# Refining a minibinder against a HupH domain protein

The target is a HupH hydrogenase expression protein C-terminal domain-containing protein from Thiomicrorhabdus sp., and the sequence used may cover just one domain. The binding site spans a set of strands bearing both hydrophobic and polar side chains, the neighboring loops, and a stretch rich in acidic residues.

Target sequence: MNAPALVEEIRMQAATWQPGDAAHVINLSLLPVSEGDLDALYGWLGHREVSILSRGYGNCRITSTRLKNVWWVQYFNSMDALILNSIEIVGMPEVALAADDDFADSLERLREYLDMMAEPL

Starting minibinder, 89 residues: SAAAREAFRRELAEAALEALRSVRGGSRSRRGEARARAVDFYELALEASPEEVEEAYESIERDLEREGRRIFRRFYRRYRRLYRRLEAQ

Structure prediction before any mutation:
């Protein structure tokens, strides 16, 4: 239905995106795309060398494409069904990064572990 | 109307994606639940009654940590505005 138009939007946005720019986000779940349109997009963009799986109660899968700075970013419900499907044009999708709070928490957990290892037996 | 419903669905999906994009990975299991709960909540909000959605919101909000609660509360407020517009049409 609209795969060629989507590819053209992706090409145009990727060609103009520069480091430091905000991500350009295409919400595929909004669009009247058929299963065939999605299959065509998957075929043209591909799933490439970098894959990040953010595990938890709902997985988020981030996958590089044939185009630099163009990523699949997919959100799954607790039953592992794909619910929100998107493409991000950005150097690295923000959802892949740790929050500052998580970093501080991880350092404290390491300290606690080291303290436990130092306890007399 | 059908047009109003379509606009509601479109705007709700944008709000959901905005909320999900603001949740960073690497959270501890309980803190990281905000993303999973937001995806499940979005699914519910598409079709459920406002009473069911409110009940789910109150349950989820109680379980979230400060950052997740703030993000989720913002999403819910947007749902409320969108639903009022849907009712008005």
């Amino acid at each position: 239905m609209n795969a060629p138009a989507l590819v053209e939007e992706i090409r145009m946005q990727a060609a103009t995106w520069q480091p430091g720019d905000a991500a350009h986000v295409i919400n595929l779940s909004l669009l009247p795309v058929s299963e065939g349109d999605l299959d065509a997009l998957y075929g043209w963009l591909g799933h490439r060398e970098v894959s990040i799986l953010s595990r938890g109660y709902g997985n988020c899968r981030i996958t590089s494409t044939r185009l630099k700075n163009v990523w699949w970013v997919q959100y799954f419900n607790s039953m592992d069904a794909l619910i929100l499907n998107s493409i991000e044009i950005v150097g690295m999708p923000e959802v892949a990064l740790a929050a500052d709070d998580d970093f501080a928490d991880s350092l404290e957990r390491l300290r606690e572990y080291l303290d436990m290892m130092a306890e007399p037996l | 109307s059908a047009a109003a419903r379509e606009a509601f669905r479109r705007e709700l999906a944008e709000a959901a994606l905005e909320a999900l994009r603001s949740v960073r990975g690497g959270s501890r299991s309980r803190r990281g639940e905000a993303r999973a709960r937001a995806v499940d909540f979005y699914e519910l909000a598409l079709e459920a009654s406002p009473e069911e959605v409110e009940e789910a919101y109150e349950s989820i909000e109680r379980d979230l940590e400060r950052e997740g609660r703030r993000i989720f509360r913002r999403f819910y407020r947007r749902y409320r505005r969108l639903y009022r517009r849907l009712e008005a049409q």

The binder meets this site with its first two helices and the loop between them. All structures and outcomes described here are computed predictions, and none has been measured. Each design adds substitutions to the current lead, the best sequence so far, and is compared with it.

## 1. A36N

Taken alone, the A36N variant is predicted to bind about as tightly as the starting design. In binder helix 2, A36 rests against target Y57. Asparagine keeps that contact and adds hydrogen bonds to the backbone of target Y57 and G58. However, binder D40 loses its hydrogen bonds to target S78, and binder E33 leaves target Y57. The gains and losses may cancel, and A36N is not kept.

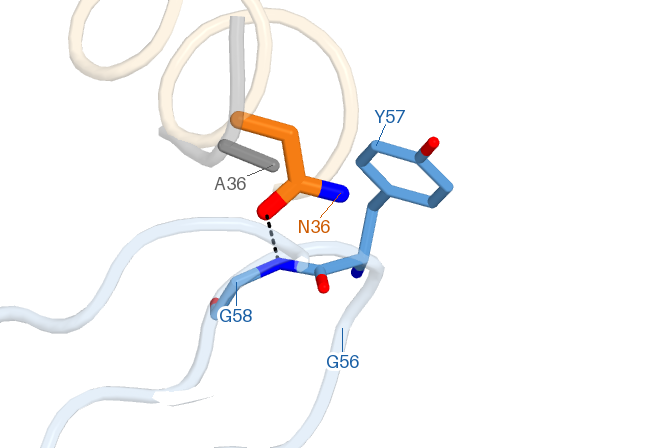
A36N beside target G56, Y57 and G58, with the old side chain gray, the new one orange and target residues blue. Throughout, dashed lines are the polar contacts of just the one model drawn; the description keeps to bonds found in a majority of the models.

## 2. Y42F

Predicted affinity after Y42F is sharply reduced. Y42, in binder helix 2, lies against target I83 and L84. Phenylalanine removes only the hydroxyl and would ordinarily suit such hydrophobic partners, yet the variant cannot be placed reliably on the target. The contacts do not explain the drop, and the lead is unchanged.

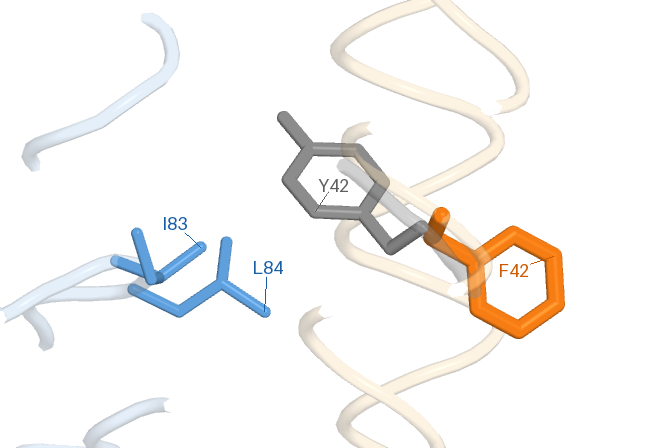
Y42F laid onto the earlier design's pose, beside target I83 and L84.

## 3. R10E+R31M+R35A

The R10E+R31M+R35A variant looks like a worse binder than the current lead in the prediction. In helix 2, binder R35 hydrogen-bonds to target S54 and G58 and lies against C60 and Y75, whereas alanine only grazes G58. In helix 1, R10E gives up most of the contact with target L30, and in the loop R31M ends a faint contact with target D101. Shortening R35 is a plausible cause, though it is not isolated. The set is dropped.

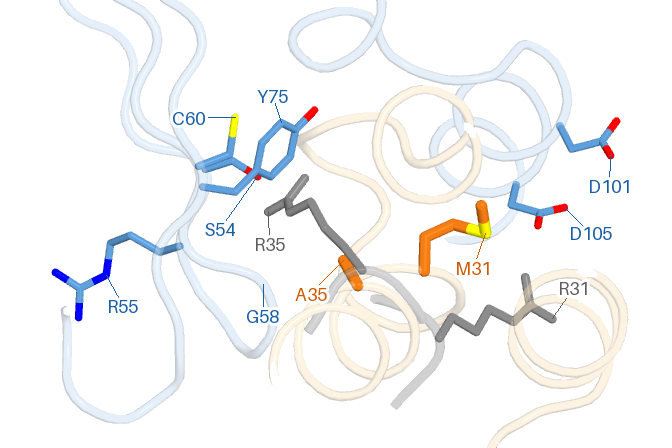
R35A and R31M with target S54, G58, C60, Y75 and D101.

## 4. A13Q+R24E+R31L

Here A13Q+R24E+R31L lowers predicted binding. In the current lead, A13 of helix 1 touches target L30, loop residue R24 forms a salt bridge with target E94, and binder R31 brushes target D101. The variant has no dependable pose. Glutamate at position 24 could be repelled by target E94, but the other substitutions may share the blame. None is kept.

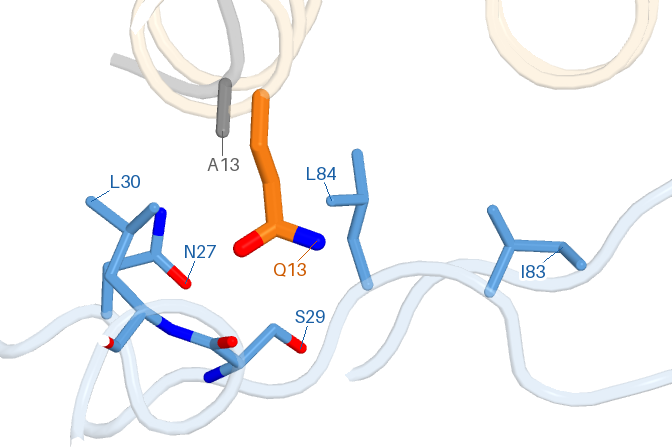
A13Q near target N27, S29, L30, I83 and L84.

## 5. R21I

Following R21I, the modelled complex shows severely impaired binding. R21, in binder helix 1, lies against target V25 and forms a salt bridge with target E88. Isoleucine is hydrophobic enough for a valine partner but lacks arginine's reach and charge. That may be why no reliable complex emerges. R21 stays.

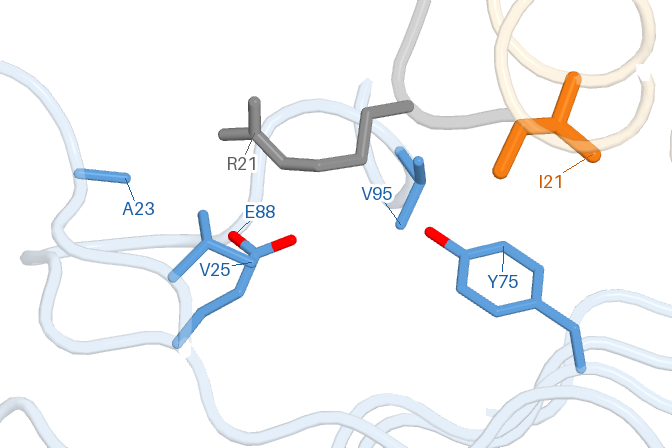
R21I laid onto the earlier design's pose, near target V25, Y75 and E88.

## 6. R31D+E33I+R35K

R31D+E33I+R35K leaves predicted affinity about where it is. Binder K35 keeps a hydrogen bond to target S54 but loses arginine's backbone bonds and packing. In the same helix, I33 touches target Y57 as glutamate did, while loop residue D31 sits near the like charge of target D102. These contacts look poorer, so they do not readily explain the tie, although lysine may be a passable substitute at position 35. The current lead stands.

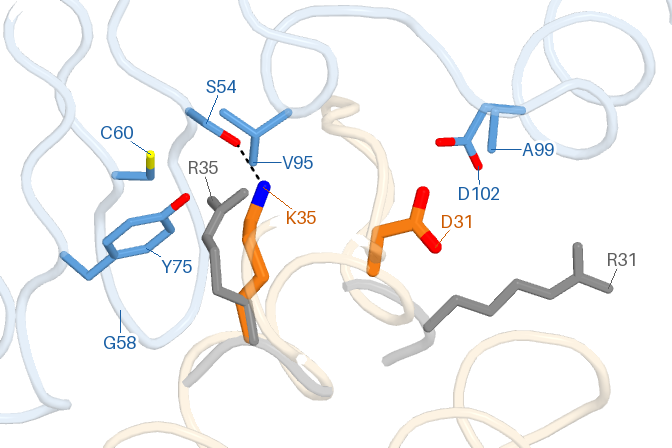
R35K and R31D with target S54, G58, C60, Y75 and D102.

## 7. R21L+R35L+E43L

The R21L+R35L+E43L variant is expected to bind far less tightly than the current lead. Leucine cannot reproduce the salt bridge from binder R21 to target E88, the hydrogen bonds of binder R35, or the hydrogen bond from E43 in binder helix 2 to target N77. No trustworthy pose is found. Removing these polar links together is the likely cause, and the set is discarded.

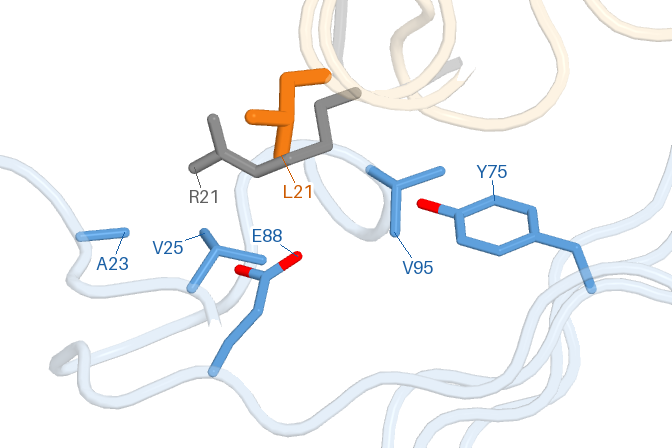
R21L near target A23, V25, Y75, E88 and V95.

## 8. A13S

Computed affinity after A13S is improved. Alanine at this helix 1 position rests on target L30, whereas serine hydrogen-bonds to N27 on a target strand. The gain probably comes from reaching a polar partner with very little added bulk. A13S is carried forward in the new lead.

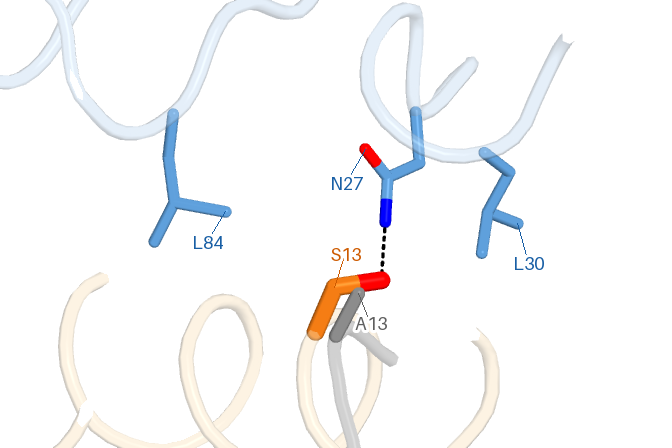
A13S with target N27, L30 and L84.

## 9. E6A+S49P+R80E

As modelled, the E6A+S49P+R80E variant looks like neither a better nor a worse binder than the current lead. The positions lie in binder helix 1, a loop and helix 4, respectively. None makes lasting contact with the target before or after, which fits the outcome. The substitutions are left out.

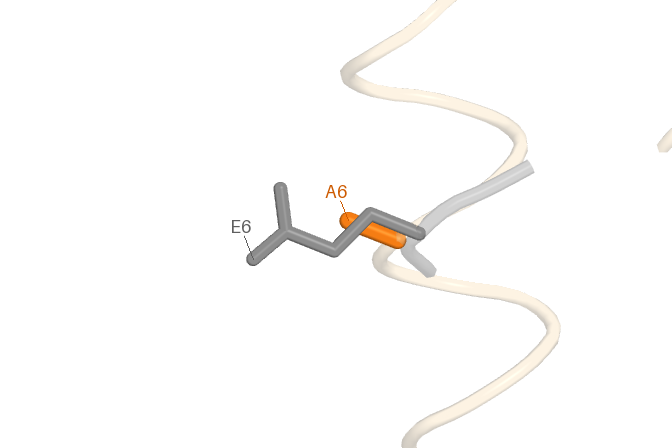
E6A, with no target residue close enough to draw.

## 10. E33K+A36G+I71V

Here E33K+A36G+I71V greatly lowers predicted binding. Binder E33 and A36 both touch target Y57 in the current lead, while I71 in helix 4 has no steady target partner. The variant's placement is uncertain. Glycine could loosen helix 2 and valine could weaken the binder's own packing, but neither idea is tested separately. The lead is unchanged.

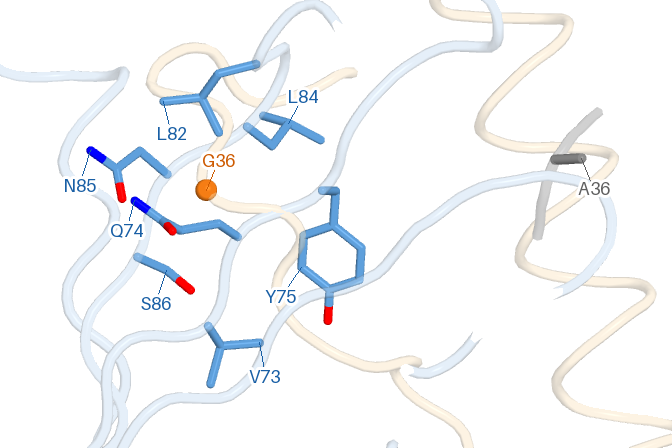
A36G laid onto the earlier design's pose, with target residues including Y75, L84 and S86.

## 11. A7R+R24K+A38I

Following A7R+R24K+A38I, the modelled complex shows improved binding. Binder K24 keeps the salt bridge to target E94 but gives up arginine's packing against target L97, A98 and A99. Positions 7 and 38, in binder helices 1 and 2, still make no regular target contact.

Elsewhere, binder L17 gains contact with target L84, and binder R35 with target V95. The binder loop loses backbone hydrogen bonds from G25 to target V95 and L97, along with a salt bridge from R31 to target D101. This mixed picture does not identify the source of the gain. All three substitutions enter the lead.

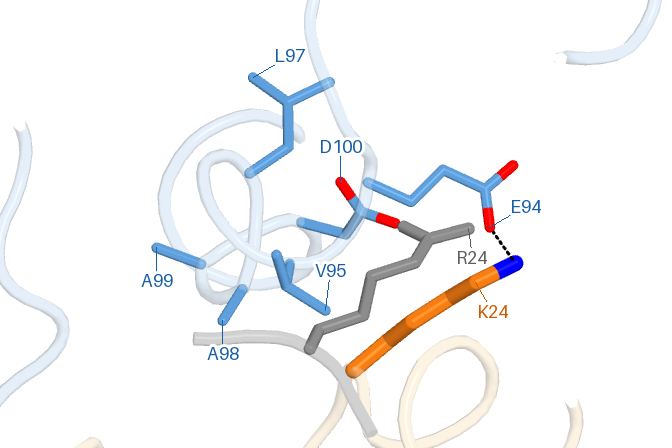
R24K beside target E94, V95, L97, A98 and A99.

## 12. Y42F

Y42F, made on this lead, leaves predicted affinity essentially as it is. Phenylalanine lies against target I83 and L84 just as tyrosine does, suggesting that the ring supplies the contact. The contrast with design 2 shows that a substitution's computed effect can depend on the surrounding sequence. The current lead keeps Y42.

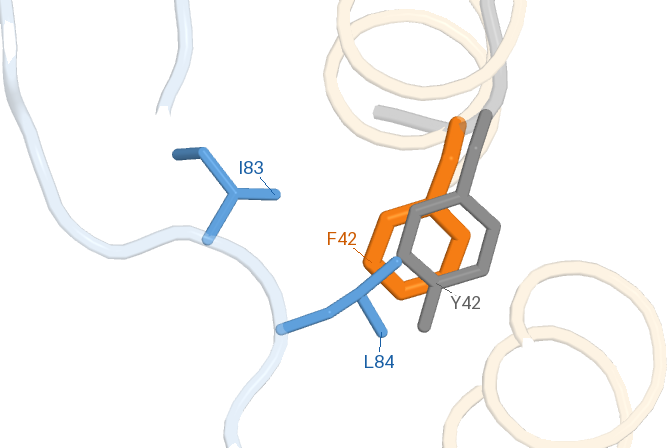
Y42F against target I83 and L84.

## 13. E14N+V23I+E33K

The E14N+V23I+E33K variant is expected to bind about as tightly as the current lead. In binder helix 1, E14 only skims target N27, whereas asparagine hydrogen-bonds to it and touches target L30. Binder K33 keeps the contact with target Y57, and loop position 23 remains unengaged. Binder K24 loses its salt bridge to target E94, perhaps offsetting the gain. The set is not adopted.

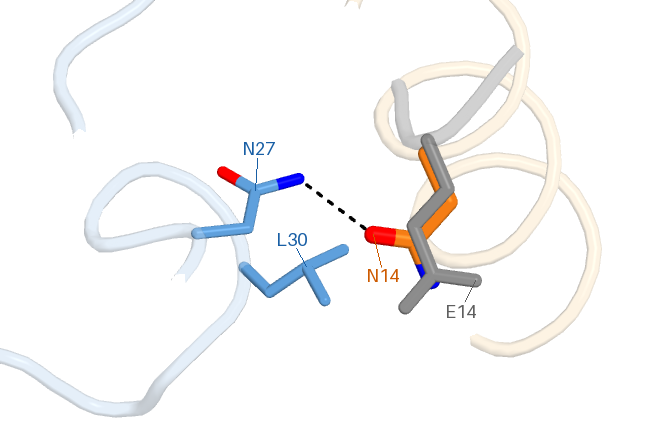
E14N with target N27 and L30.

## 14. A56M

Predicted affinity after A56M is about the same. Neither side chain at this position in binder helix 3 engages the target. Other contacts shift, with binder E14 gaining a hydrogen bond to target N27 and binder E33 leaving target Y57, but there is no evident net benefit. A56 stays.

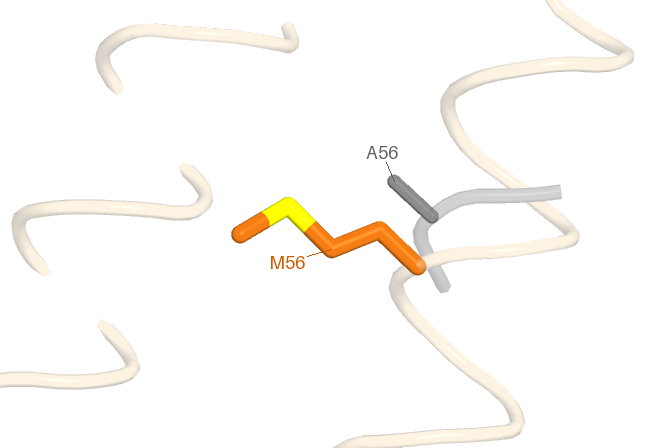
A56M, with no target residue near enough to show.

## 15. K24M+R31I+E33L

The K24M+R31I+E33L variant looks like a weaker binder than the current lead in the prediction. K24M removes the salt bridge to target E94, leaving glancing contacts with target V95 and L97. R31I trades packing against target A98 for a faint touch on D102, while binder L33 still meets target Y57. Taking positive charge from a loop that faces acidic residues is a reasonable explanation. None of these is kept.

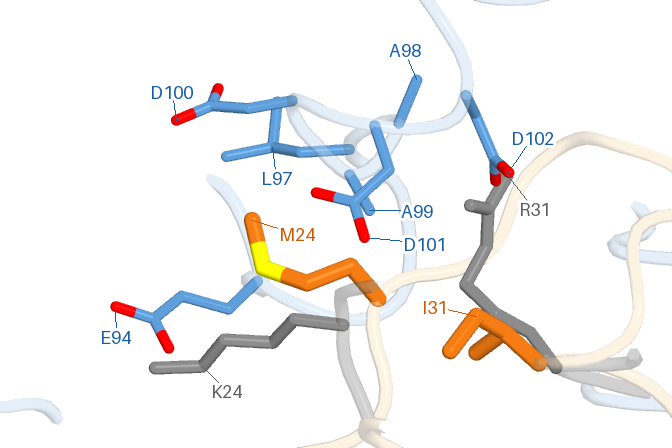
K24M and R31I with target E94, L97, A98, D101 and D102.

## 16. L17V+S29W+D40T

Here L17V+S29W+D40T lowers computed binding. In helix 1, binder L17 nestles among target N27, Y75, L84 and S86, of which the shorter valine reaches only L84. In the binder loop, S29W firms up a light contact with target Y57, while D40T in helix 2 loses marginal contacts with target N77 and S78. Reduced packing at position 17 may outweigh what tryptophan adds. The current lead stands.

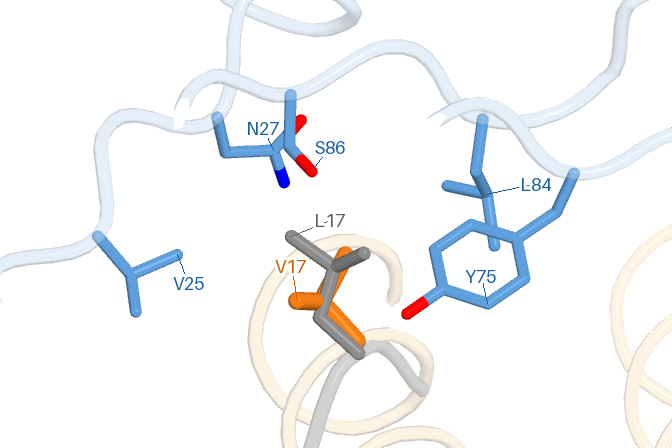
L17V among target V25, N27, Y75, L84 and S86.

## 17. Y42W

Following Y42W, the modelled complex shows greatly impaired binding. Binder Y42 fits against target I83 and L84, but the tryptophan variant finds no convincing pose. Its larger ring may not fit there, although design 2 shows that even a small change at this position can upset the prediction. Y42W is discarded.

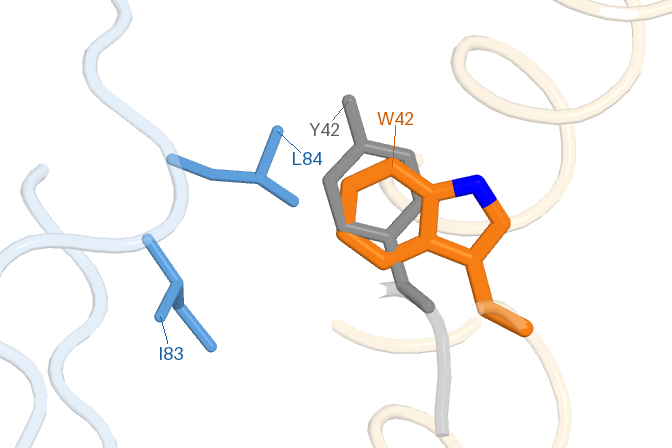
Y42W beside target I83 and L84.

## 18. A3E+E33K+Y42F

A3E+E33K+Y42F improves predicted affinity. Binder K33 still touches target Y57, binder F42 still meets target I83 and L84, and position 3 in helix 1 stays off the interface. The pose shifts, however, bringing binder A16 and L20 against target L84 and binder E14 against target N27. Binder R10 leaves target L30, and binder R35 leaves target V95.

The new seating of helix 1 may explain the gain. Y42F alone is neutral on the same lead, so the benefit seems to need at least one of its companions. All three are carried forward.

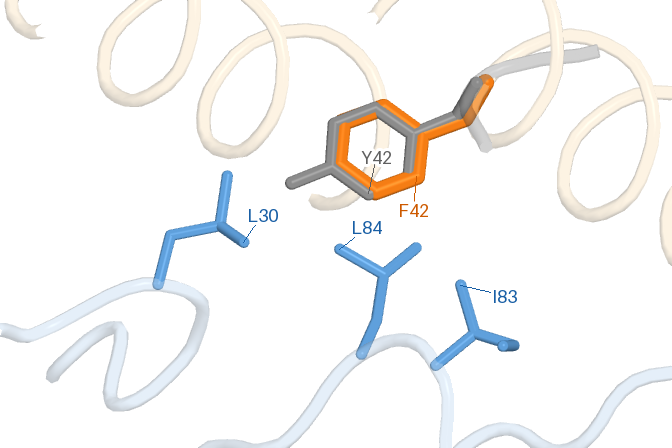
Y42F with target L30, I83 and L84.

## 19. L17M+R21W+F42V

The L17M+R21W+F42V variant is predicted to bind less tightly than the current lead. Binder W21 keeps contact with target V25 but cannot form the salt bridge to E88. Binder V42 reaches target I83 but no longer L84, and binder M17 exchanges target S86 for L84. New backbone hydrogen bonds from the binder loop to target R55, V95 and L97 apparently fail to compensate. The set is dropped.

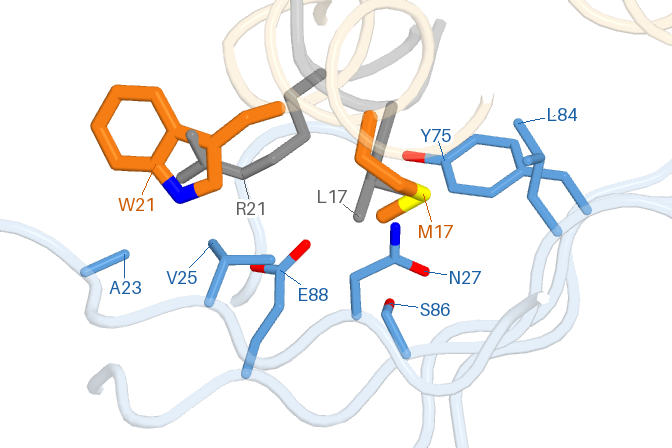
L17M and R21W with target V25, N27, Y75, L84, S86 and E88.

## What this target wants from a binder

The best sequence overall is design 18, which is predicted to bind far better than the start. It carries A3E+A7R+A13S+R24K+E33K+A38I+Y42F.

Final sequence: SAEARERFRRELSEAALEALRSVKGGSRSRRGKARARIVDFFELALEASPEEVEEAYESIERDLEREGRRIFRRFYRRYRRLYRRLEAQ

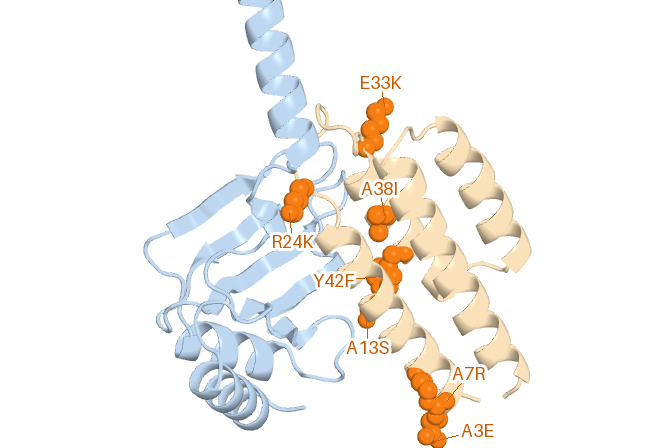
The final complex, with the target pale blue, the binder pale orange and side chains that differ from the start as orange spheres.

In binder helix 1, the predictions favor a small hydrogen-bonding residue at position 13, facing target N27. A13S is the only gain traced to a single substitution. Binder A16, L17 and L20 supply hydrophobic packing around target Y75 and L84. Position 21 favors arginine, which pairs with target E88, and every design replacing it fares worse.

In the binder loop, the predictions favor positive charge opposite the acidic stretch. In the final model, binder K24 pairs with target E94, binder R30 with target D101 and D105, and binder R31 with target D101 and D102. Position 31 appears less strict, since one neutral design carries aspartate there.

In binder helix 2, position 35 favors a long, positive hydrogen-bond donor directed at target S54. Position 42 favors phenylalanine or tyrosine against target I83 and L84, with phenylalanine's success depending on the rest of the sequence. Binder V39 and E43 meet target N77 and I83, while position 33 accepts varied side chains beside target Y57.

The predictions argue against isoleucine at binder position 21 and tryptophan at 42. With less certainty, because the substitutions come in groups, they also disfavor removing the positive charge at 24 or 35, shortening 17 or 42 to valine, and placing glycine at 36.